# Shaping a nanobody against a DUF2577 protein

The target is a DUF2577 domain-containing protein from an unclassified Sporosarcina.

Target sequence: MLDIIKRNALKGVNASGPVELIGAVVTQAPPDLAIQLKNDSKLPIPKEIIIVAEHLTRHERKVQIKSSDIKGFTMSADNHVHGYEAIDMTEAEVTFLDELKAGDEVLVTALQGGQTYYIADRVVRYE

Starting nanobody, numbered sequentially along the chain: QVQLQESGGGLVQAGDSLRLSCTTSGSGFRIITTGWFRQAPGEEREFGASIYWGGGTKYADSVKGRFTISRDNAKNTVYLQMNSLKAEDTAVYYCAALGYSEGGYNKPQDYWGQGTQVTVSS

A model of the two together, with the target as the first chain:
Amino acid sequence: MLDIIKRNALKGVNASGPVELIGAVVTQAPPDLAIQLKNDSKLPIPKEIIIVAEHLTRHERKVQIKSSDIKGFTMSADNHVHGYEAIDMTEAEVTFLDELKAGDEVLVTALQGGQTYYIADRVVRYE
Amino acid sequence: QVQLQESGGGLVQAGDSLRLSCTTSGSGFRIITTGWFRQAPGEEREFGASIYWGGGTKYADSVKGRFTISRDNAKNTVYLQMNSLKAEDTAVYYCAALGYSEGGYNKPQDYWGQGTQVTVSS
Repeated sequence: MLDIIKRNALKGVNASGPVELIGAVVTQAPPDLAIQLKNDSKLPIPKEIIIVAEHLTRHERKVQIKSSDIKGFTMSADNHVHGYEAIDMTEAEVTFLDELKAGDEVLVTALQGGQTYYIADRVVRYE
Repeated sequence: QVQLQESGGGLVQAGDSLRLSCTTSGSGFRIITTGWFRQAPGEEREFGASIYWGGGTKYADSVKGRFTISRDNAKNTVYLQMNSLKAEDTAVYYCAALGYSEGGYNKPQDYWGQGTQVTVSS
């Protein structure tokens, strides 16, 4: 009785497909993105089943920039320079240029029983 | 247990075409991608082409435009059509499958065939 209950419980857990993070390397940069899992697998994961966290893409954000700690001077004109002590930009755009490139190391997880792979983050190893 | 069997290798002349076949058999696993690697003497095994079970394909730059990978689901077979063969295409060609066993959910691994020799004479 107890052994049957234990086997059925383990079948339930395994059927749920526990989420694990797997190391991978980007083998081809976007738009034809491909990754190589850092397991025994040699076949690349194709772009058709990869989802990428947006911060790992080239994208834009609208921002407001305020700082009272920035000081500087304008260029000289007619023997004058002007100092400024603050920046207040109420509508600026920032372009993030740090998209994935070949050779990057990433952490990924399989979704939907391995039908989709989500790239969560780029990682580095210090020394 | 999954088994992969290559066929279609042989000796051909430069400029010829050749079609390799890879038939999968066995149960208890799910295939994500099937592909072809090749290994010339004294070199490391090199990726050639792969096909995702949903249809997407990928090719190494060295074979793009000359090789075509395809599949026949009814026969559990993946094909590699190799056109305009060159002497540098001489290698042992290995079929590989990326998949999960039923007990290895979320842990994909490679399964390999024994290889088939392709020799291209100039």

All structures here are computed, so every effect on binding is a prediction and not a measurement.

## 1. Positions 100 and 108

What happens when the nanobody's CDR3 takes two swaps, Y to F at position 100 and P to W at position 108? The starting design has no reliable placement on the target, so neither old residue has a known partner.

The predicted effect is negative, and the starting design remains the incumbent, the best so far. The mutant cannot be placed reliably either. It loses a hydroxyl and trades a rigid proline for a bulky ring, but no contacts tell us which change matters.

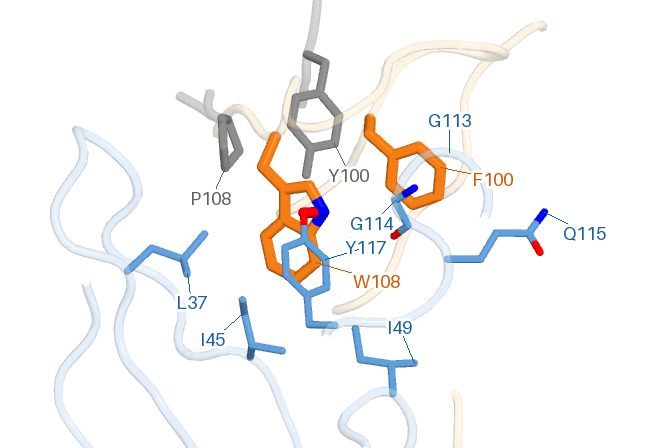
The swaps Y to F at position 100 and P to W at position 108, with old side chains in gray, new ones in orange and target residues, including G114, Q115 and Y117, in blue. Each close-up shows one of several predicted models, with close polar atoms joined by dashes; only those that persist from model to model count as bonds in the text.

## 2. Position 52

What does Y to T at position 52 do in CDR2? The tyrosine has no trustworthy contacts to compare against.

Predicted affinity is essentially unchanged, and the incumbent stays. With the placement still uncertain, this says little about what the position needs.

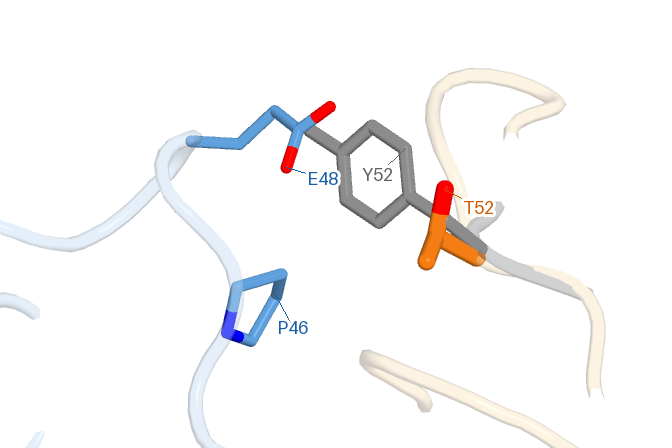
Y to T at position 52 near target P46 and E48, with the old binder laid onto the new pose.

## 3. Position 110

How does the design respond to D to Y at position 110, in CDR3? Again, the old residue's partners are unknown.

This mutant has lower predicted affinity and is set aside. A small acid has become a large aromatic residue, but without a dependable model of the complex the loss goes unexplained.

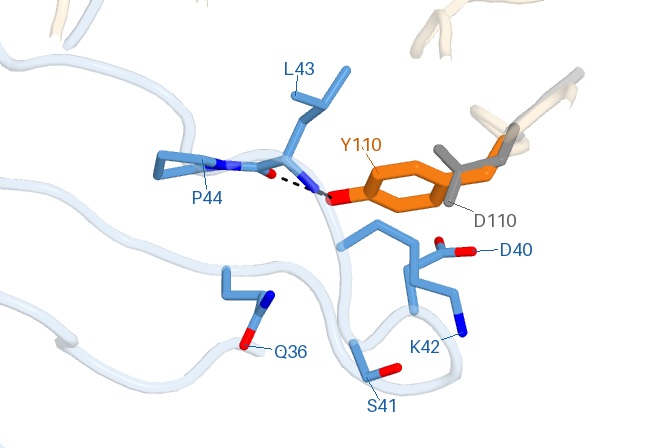
D to Y at position 110, with target D40, S41, K42 and L43.

## 4. Position 58

What about K to H at position 58, in CDR2? The lysine belongs to the same unsettled starting design and has no assignable contacts.

The predicted effect is positive, and the mutant becomes the incumbent. The nanobody now takes a credible position, with H58 lying against target Q28 and hydrogen bonding to it. Histidine is shorter and less flexible than lysine, and mostly neutral. A compact ring that can donate or accept a hydrogen bond plausibly suits the glutamine's amide better.

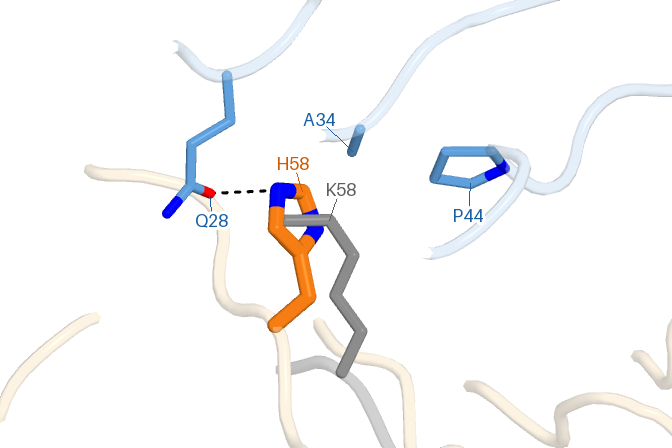
K to H at position 58, with target Q28, A34 and P44.

## 5. Position 52

With H58 in place, what follows from Y to K at position 52? The incumbent's tyrosine rests against target E48 and I49.

Predicted affinity is much lower, so Y52 stays. The mutant no longer docks convincingly. One might expect lysine to pair with E48, but the tyrosine also covers the nonpolar I49, and a flexible charged chain is probably a poor substitute there. The earlier threonine carried no charge and was tested before there was a settled interface to disturb.

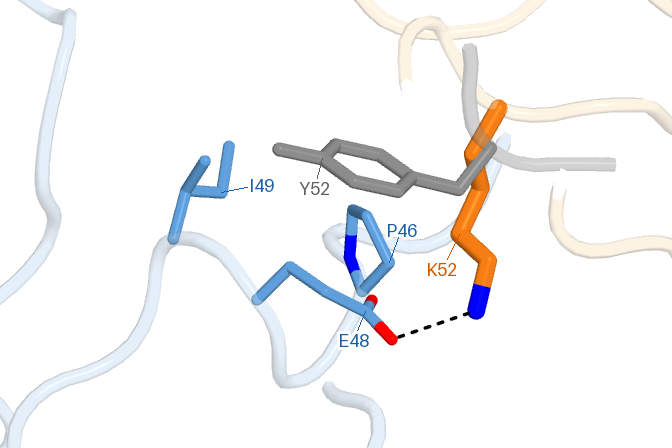
Y to K at position 52, with target P46, E48 and I49.

## 6. Positions 97 and 98

How do A to M at position 97 and L to Y at position 98 fare together in CDR3? The binder's A97 only grazes target L43, while its L98 sits against that same leucine.

Predicted affinity is higher, and both swaps pass into the new incumbent. M97 still only brushes L43. Y98 keeps the L43 contact, reaches target I45, and hydrogen bonds to target Y117 and the backbone of target G114. Elsewhere, binder P108 settles against G114, while binder D110 loses contact with target K42.

Tyrosine offers a ring for the aliphatic patch and a hydroxyl for the polar groups beyond it. That makes Y98 the likelier contributor, although the paired swaps leave the credit unresolved.

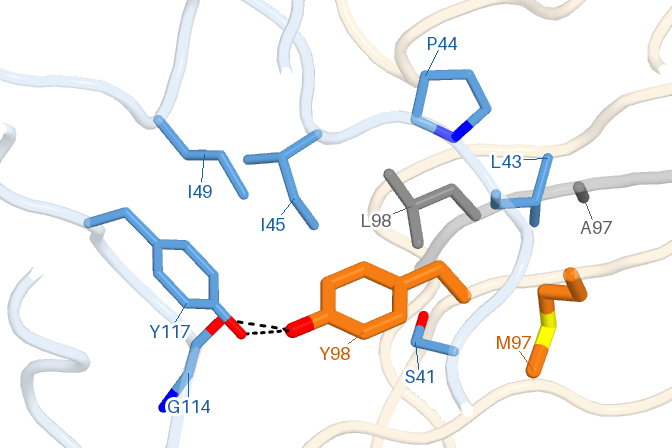
A to M at position 97 and L to Y at position 98, with target L43, I45, G114 and Y117.

## 7. Position 50

What comes of S to I at position 50, in CDR2? The serine makes only glancing contact with target L43.

The predicted effect is strongly negative, and the incumbent stands. No reliable placement survives. Isoleucine beside leucine sounds compatible, but its branched side chain may need more room than the serine leaves. A light contact need not mean an empty pocket.

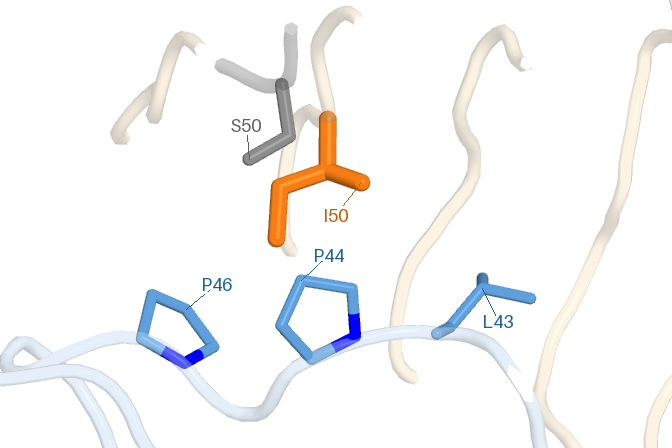
S to I at position 50, with target L43, P44 and P46.

## 8. Position 96

And A to W at position 96, at the base of CDR3? This alanine lies directly against target L43.

Here predicted affinity is far lower, so the alanine is kept. The model cannot settle on a position for the mutant. If a methyl group already reaches L43, an indole probably crowds the target or the nanobody's own neighboring residues.

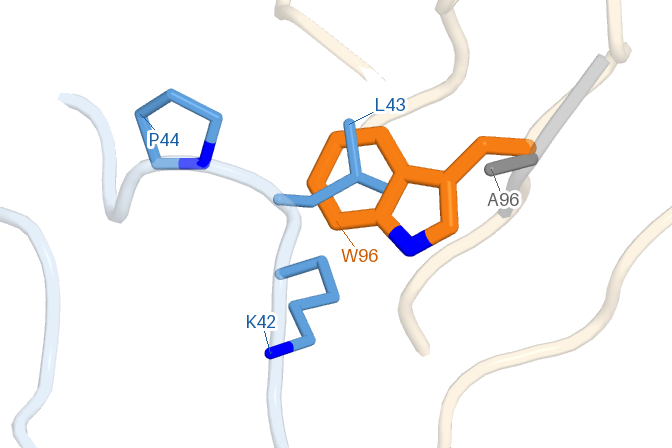
A to W at position 96 near target K42, L43 and P44, with the mutant laid onto the earlier design's pose.

## 9. Positions 52 and 106

What is the result of Y to S at position 52 in CDR2, together with N to Y at position 106 in CDR3? Binder Y52 currently leans on target P46 and E48, and binder N106 uses its backbone to hydrogen bond to target Q115.

The pair has a negative predicted effect and is not carried forward. The nanobody shifts on the target. S52 touches P46 and I49 and hydrogen bonds to E48, while Y106 meets target N14 and P18. Binder I32 and W53 also gain contacts.

However, binder Y98 loses its hydrogen bond to target Y117, binder Y100 leaves Q115, and the salt bridge from binder K107 to target E20 breaks. The new contacts apparently fail to repay these CDR3 losses, though we cannot assign the shift to either swap.

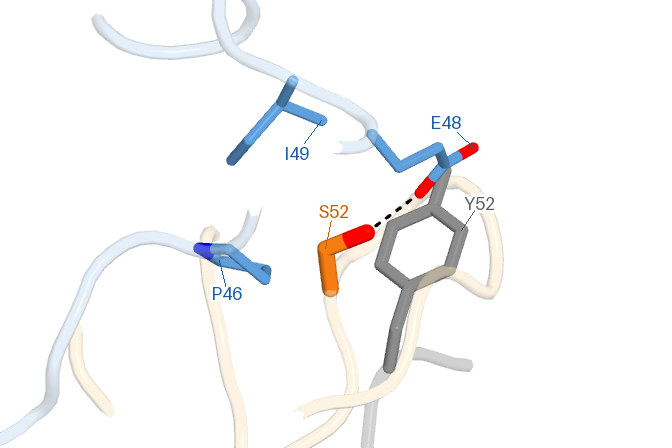
Y to S at position 52, with target P46, E48 and I49.

## 10. Positions 98 and 105

Where do Y to L at position 98 and Y to P at position 105 take CDR3? Binder Y98 contacts target L43 and I45 and hydrogen bonds to G114 and Y117. Binder Y105 rests on N14, in a target helix.

Predicted affinity ends up much lower, and the incumbent keeps both tyrosines. L98 retains only L43, and P105 has no lasting partner. The loop's contacts rearrange: binder Y100 moves from target Q115 to G114, binder P108 moves from G114 to Y117, and the salt bridge to target E20 disappears.

Leucine cannot make tyrosine's side-chain hydrogen bonds, which supports a role for Y98. But proline also restricts the backbone, so either swap, or both, could be responsible.

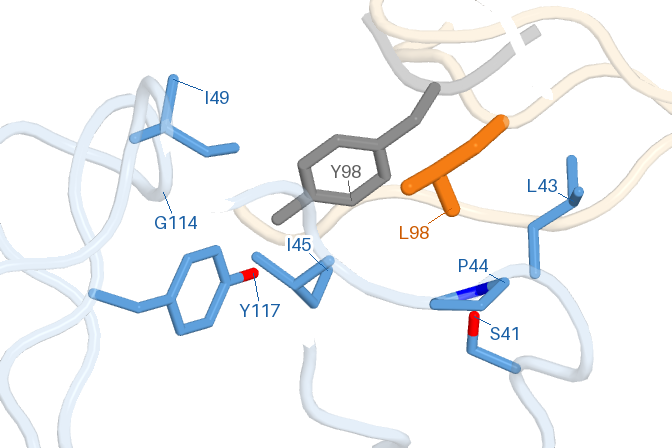
Y to L at position 98, with target L43, I45, G114 and Y117.

## 11. Position 58

What does H to R at position 58 bring? The incumbent's histidine hydrogen bonds to target Q28.

A large negative effect is predicted, and H58 stays. With arginine, the placement becomes unreliable, as it was with lysine. Both are long and positively charged, and target K47 is nearby. The site seems to prefer a compact, mostly neutral side chain, although size and charge are not tested separately.

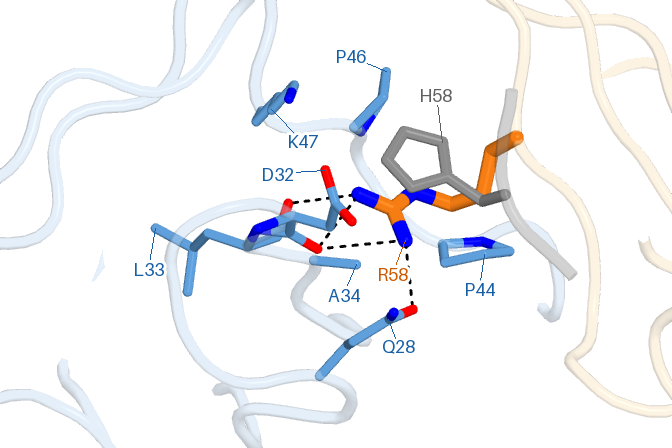
H to R at position 58, with target Q28, P44, P46 and K47.

## 12. Position 33

What happens in CDR1 with T to L at position 33? The threonine sits against target P46.

This mutant's predicted affinity is higher, making it the incumbent. L33 keeps the same partner, and the contact changes appear around it. Binder I32 gains target Q115, F47 gains target L43, and Y52 gains target I49, while binder Y98 gives up L43. Leucine probably matches the nonpolar proline ring better than threonine does, and may adjust how the neighboring residues sit.

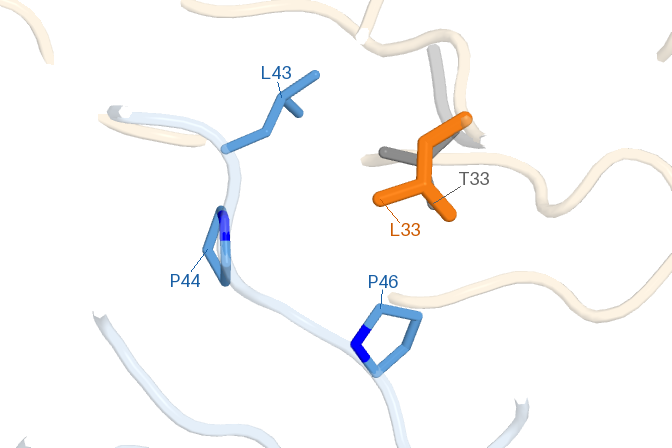
T to L at position 33, with target L43, P44 and P46.

## 13. Positions 56 and 105

How does the nanobody take G to A at position 56 in CDR2, along with Y to R at position 105 in CDR3? Both old residues make only faint contact, G56 with target E48 and Y105 with target N14.

The predicted effect is sharply negative, and neither swap is kept. A56 now presses against E48, while R105 finds no stable partner. The backbone of binder Y59 loses its hydrogen bond to target Q28, and binder K107 and P108 lose contact with target G113 and Q115, respectively.

The added methyl may constrain a turn that relies on glycine, and arginine may be unwelcome near the target's K6 and R7. This mutant cannot separate those possibilities.

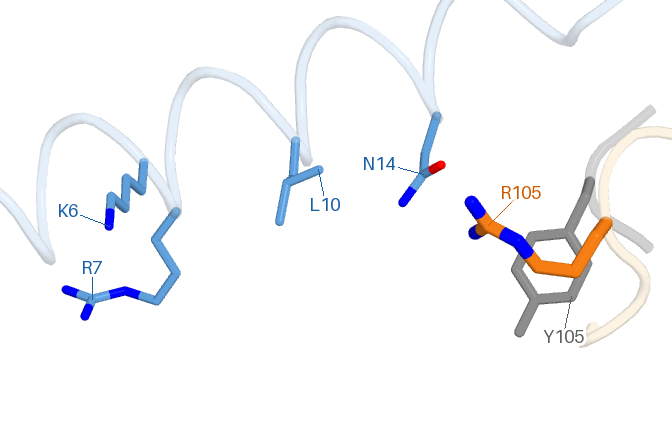
Y to R at position 105, with target K6, R7, L10 and N14.

## 14. Positions 32 and 56

What if I to P at position 32, in CDR1, accompanies G to A at position 56? Binder I32 touches both target I49 and Q115, while G56 just skims target E48.

Much lower affinity is predicted, leaving the incumbent in place. The mutant has no dependable docking position. Proline shortens the nonpolar reach at 32 and removes a backbone NH, which could unsettle CDR1. Yet A56 was also in the previous mutant, so proline cannot take the blame alone.

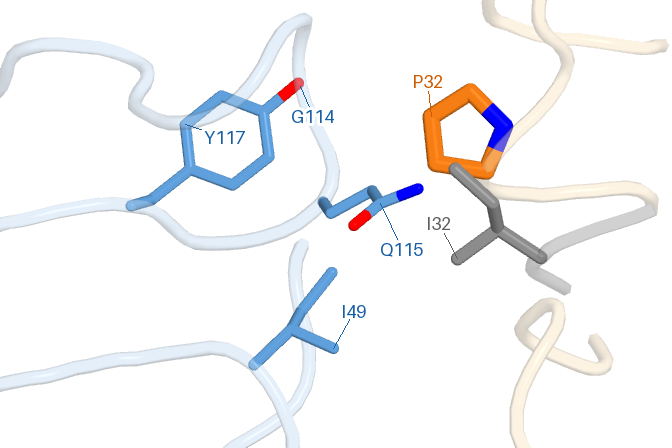
I to P at position 32, with target I49, G114, Q115 and Y117.

## 15. Position 105

What does Y to R at position 105 do by itself? The tyrosine, as before, is only lightly in touch with target N14.

Predicted affinity is lower, though less severely than when A56 came with it, and the incumbent stays. R105 again has no consistent partner. Binder Y98 gains target S41 and L43, and Y100 hydrogen bonds to the backbone of target G113. But Y98 loses its bond to G114, and binder I32 leaves target I49 and Q115.

Y105 may therefore support the loop arrangement more than its faint contact suggests. The comparison also implies that A56 added to the loss in mutant 13.

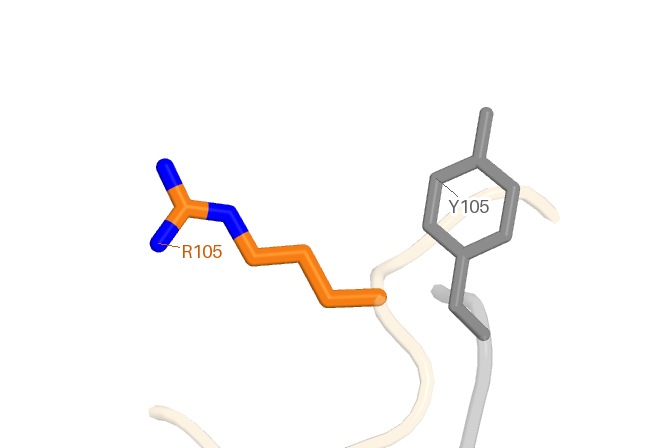
Y to R at position 105, with the old binder laid onto the new pose and no target residue close enough to draw.

## What this target wants from a binder

The best design is mutant 12, carrying T to L at position 33, K to H at position 58, A to M at position 97 and L to Y at position 98. Its predicted affinity is far higher than the start's, and its modeled interface is moderately confident.

Final sequence: QVQLQESGGGLVQAGDSLRLSCTTSGSGFRIILTGWFRQAPGEEREFGASIYWGGGTHYADSVKGRFTISRDNAKNTVYLQMNSLKAEDTAVYYCAMYGYSEGGYNKPQDYWGQGTQVTVSS

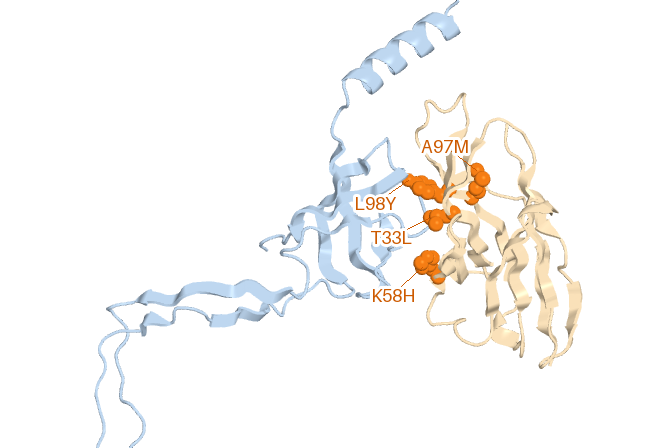
The whole final complex, with the target in pale blue, the binder in pale orange and side chains that differ from the start as orange spheres.

The predictions favor nonpolar and aromatic cover for the target loop from K42 to I49. Binder L33 meets P46, I32 and Y52 meet I49, and A96 meets L43. The framework joins in, with F37 on K42 and L43, F47 on L43 and P44, and W112 on K42.

They also favor well-placed polar groups. Binder Y98 spans target I45, G114 and Y117 with its ring and hydroxyl. The compact H58 now lies on target P46 and hydrogen bonds to E48, while the backbone of binder Y59 holds target Q28. In CDR3, Y100 and P108 rest on target Q115, K107 pairs with target E20, and D110 hydrogen bonds to target S41 and the backbone of K42.

The predictions argue against bulk at binder positions 50 and 96, and against long, positively charged side chains at 52, 58 and 105. Less certainly, since these swaps came in pairs, they favor keeping glycine at 56 and avoiding proline at 32 and 105.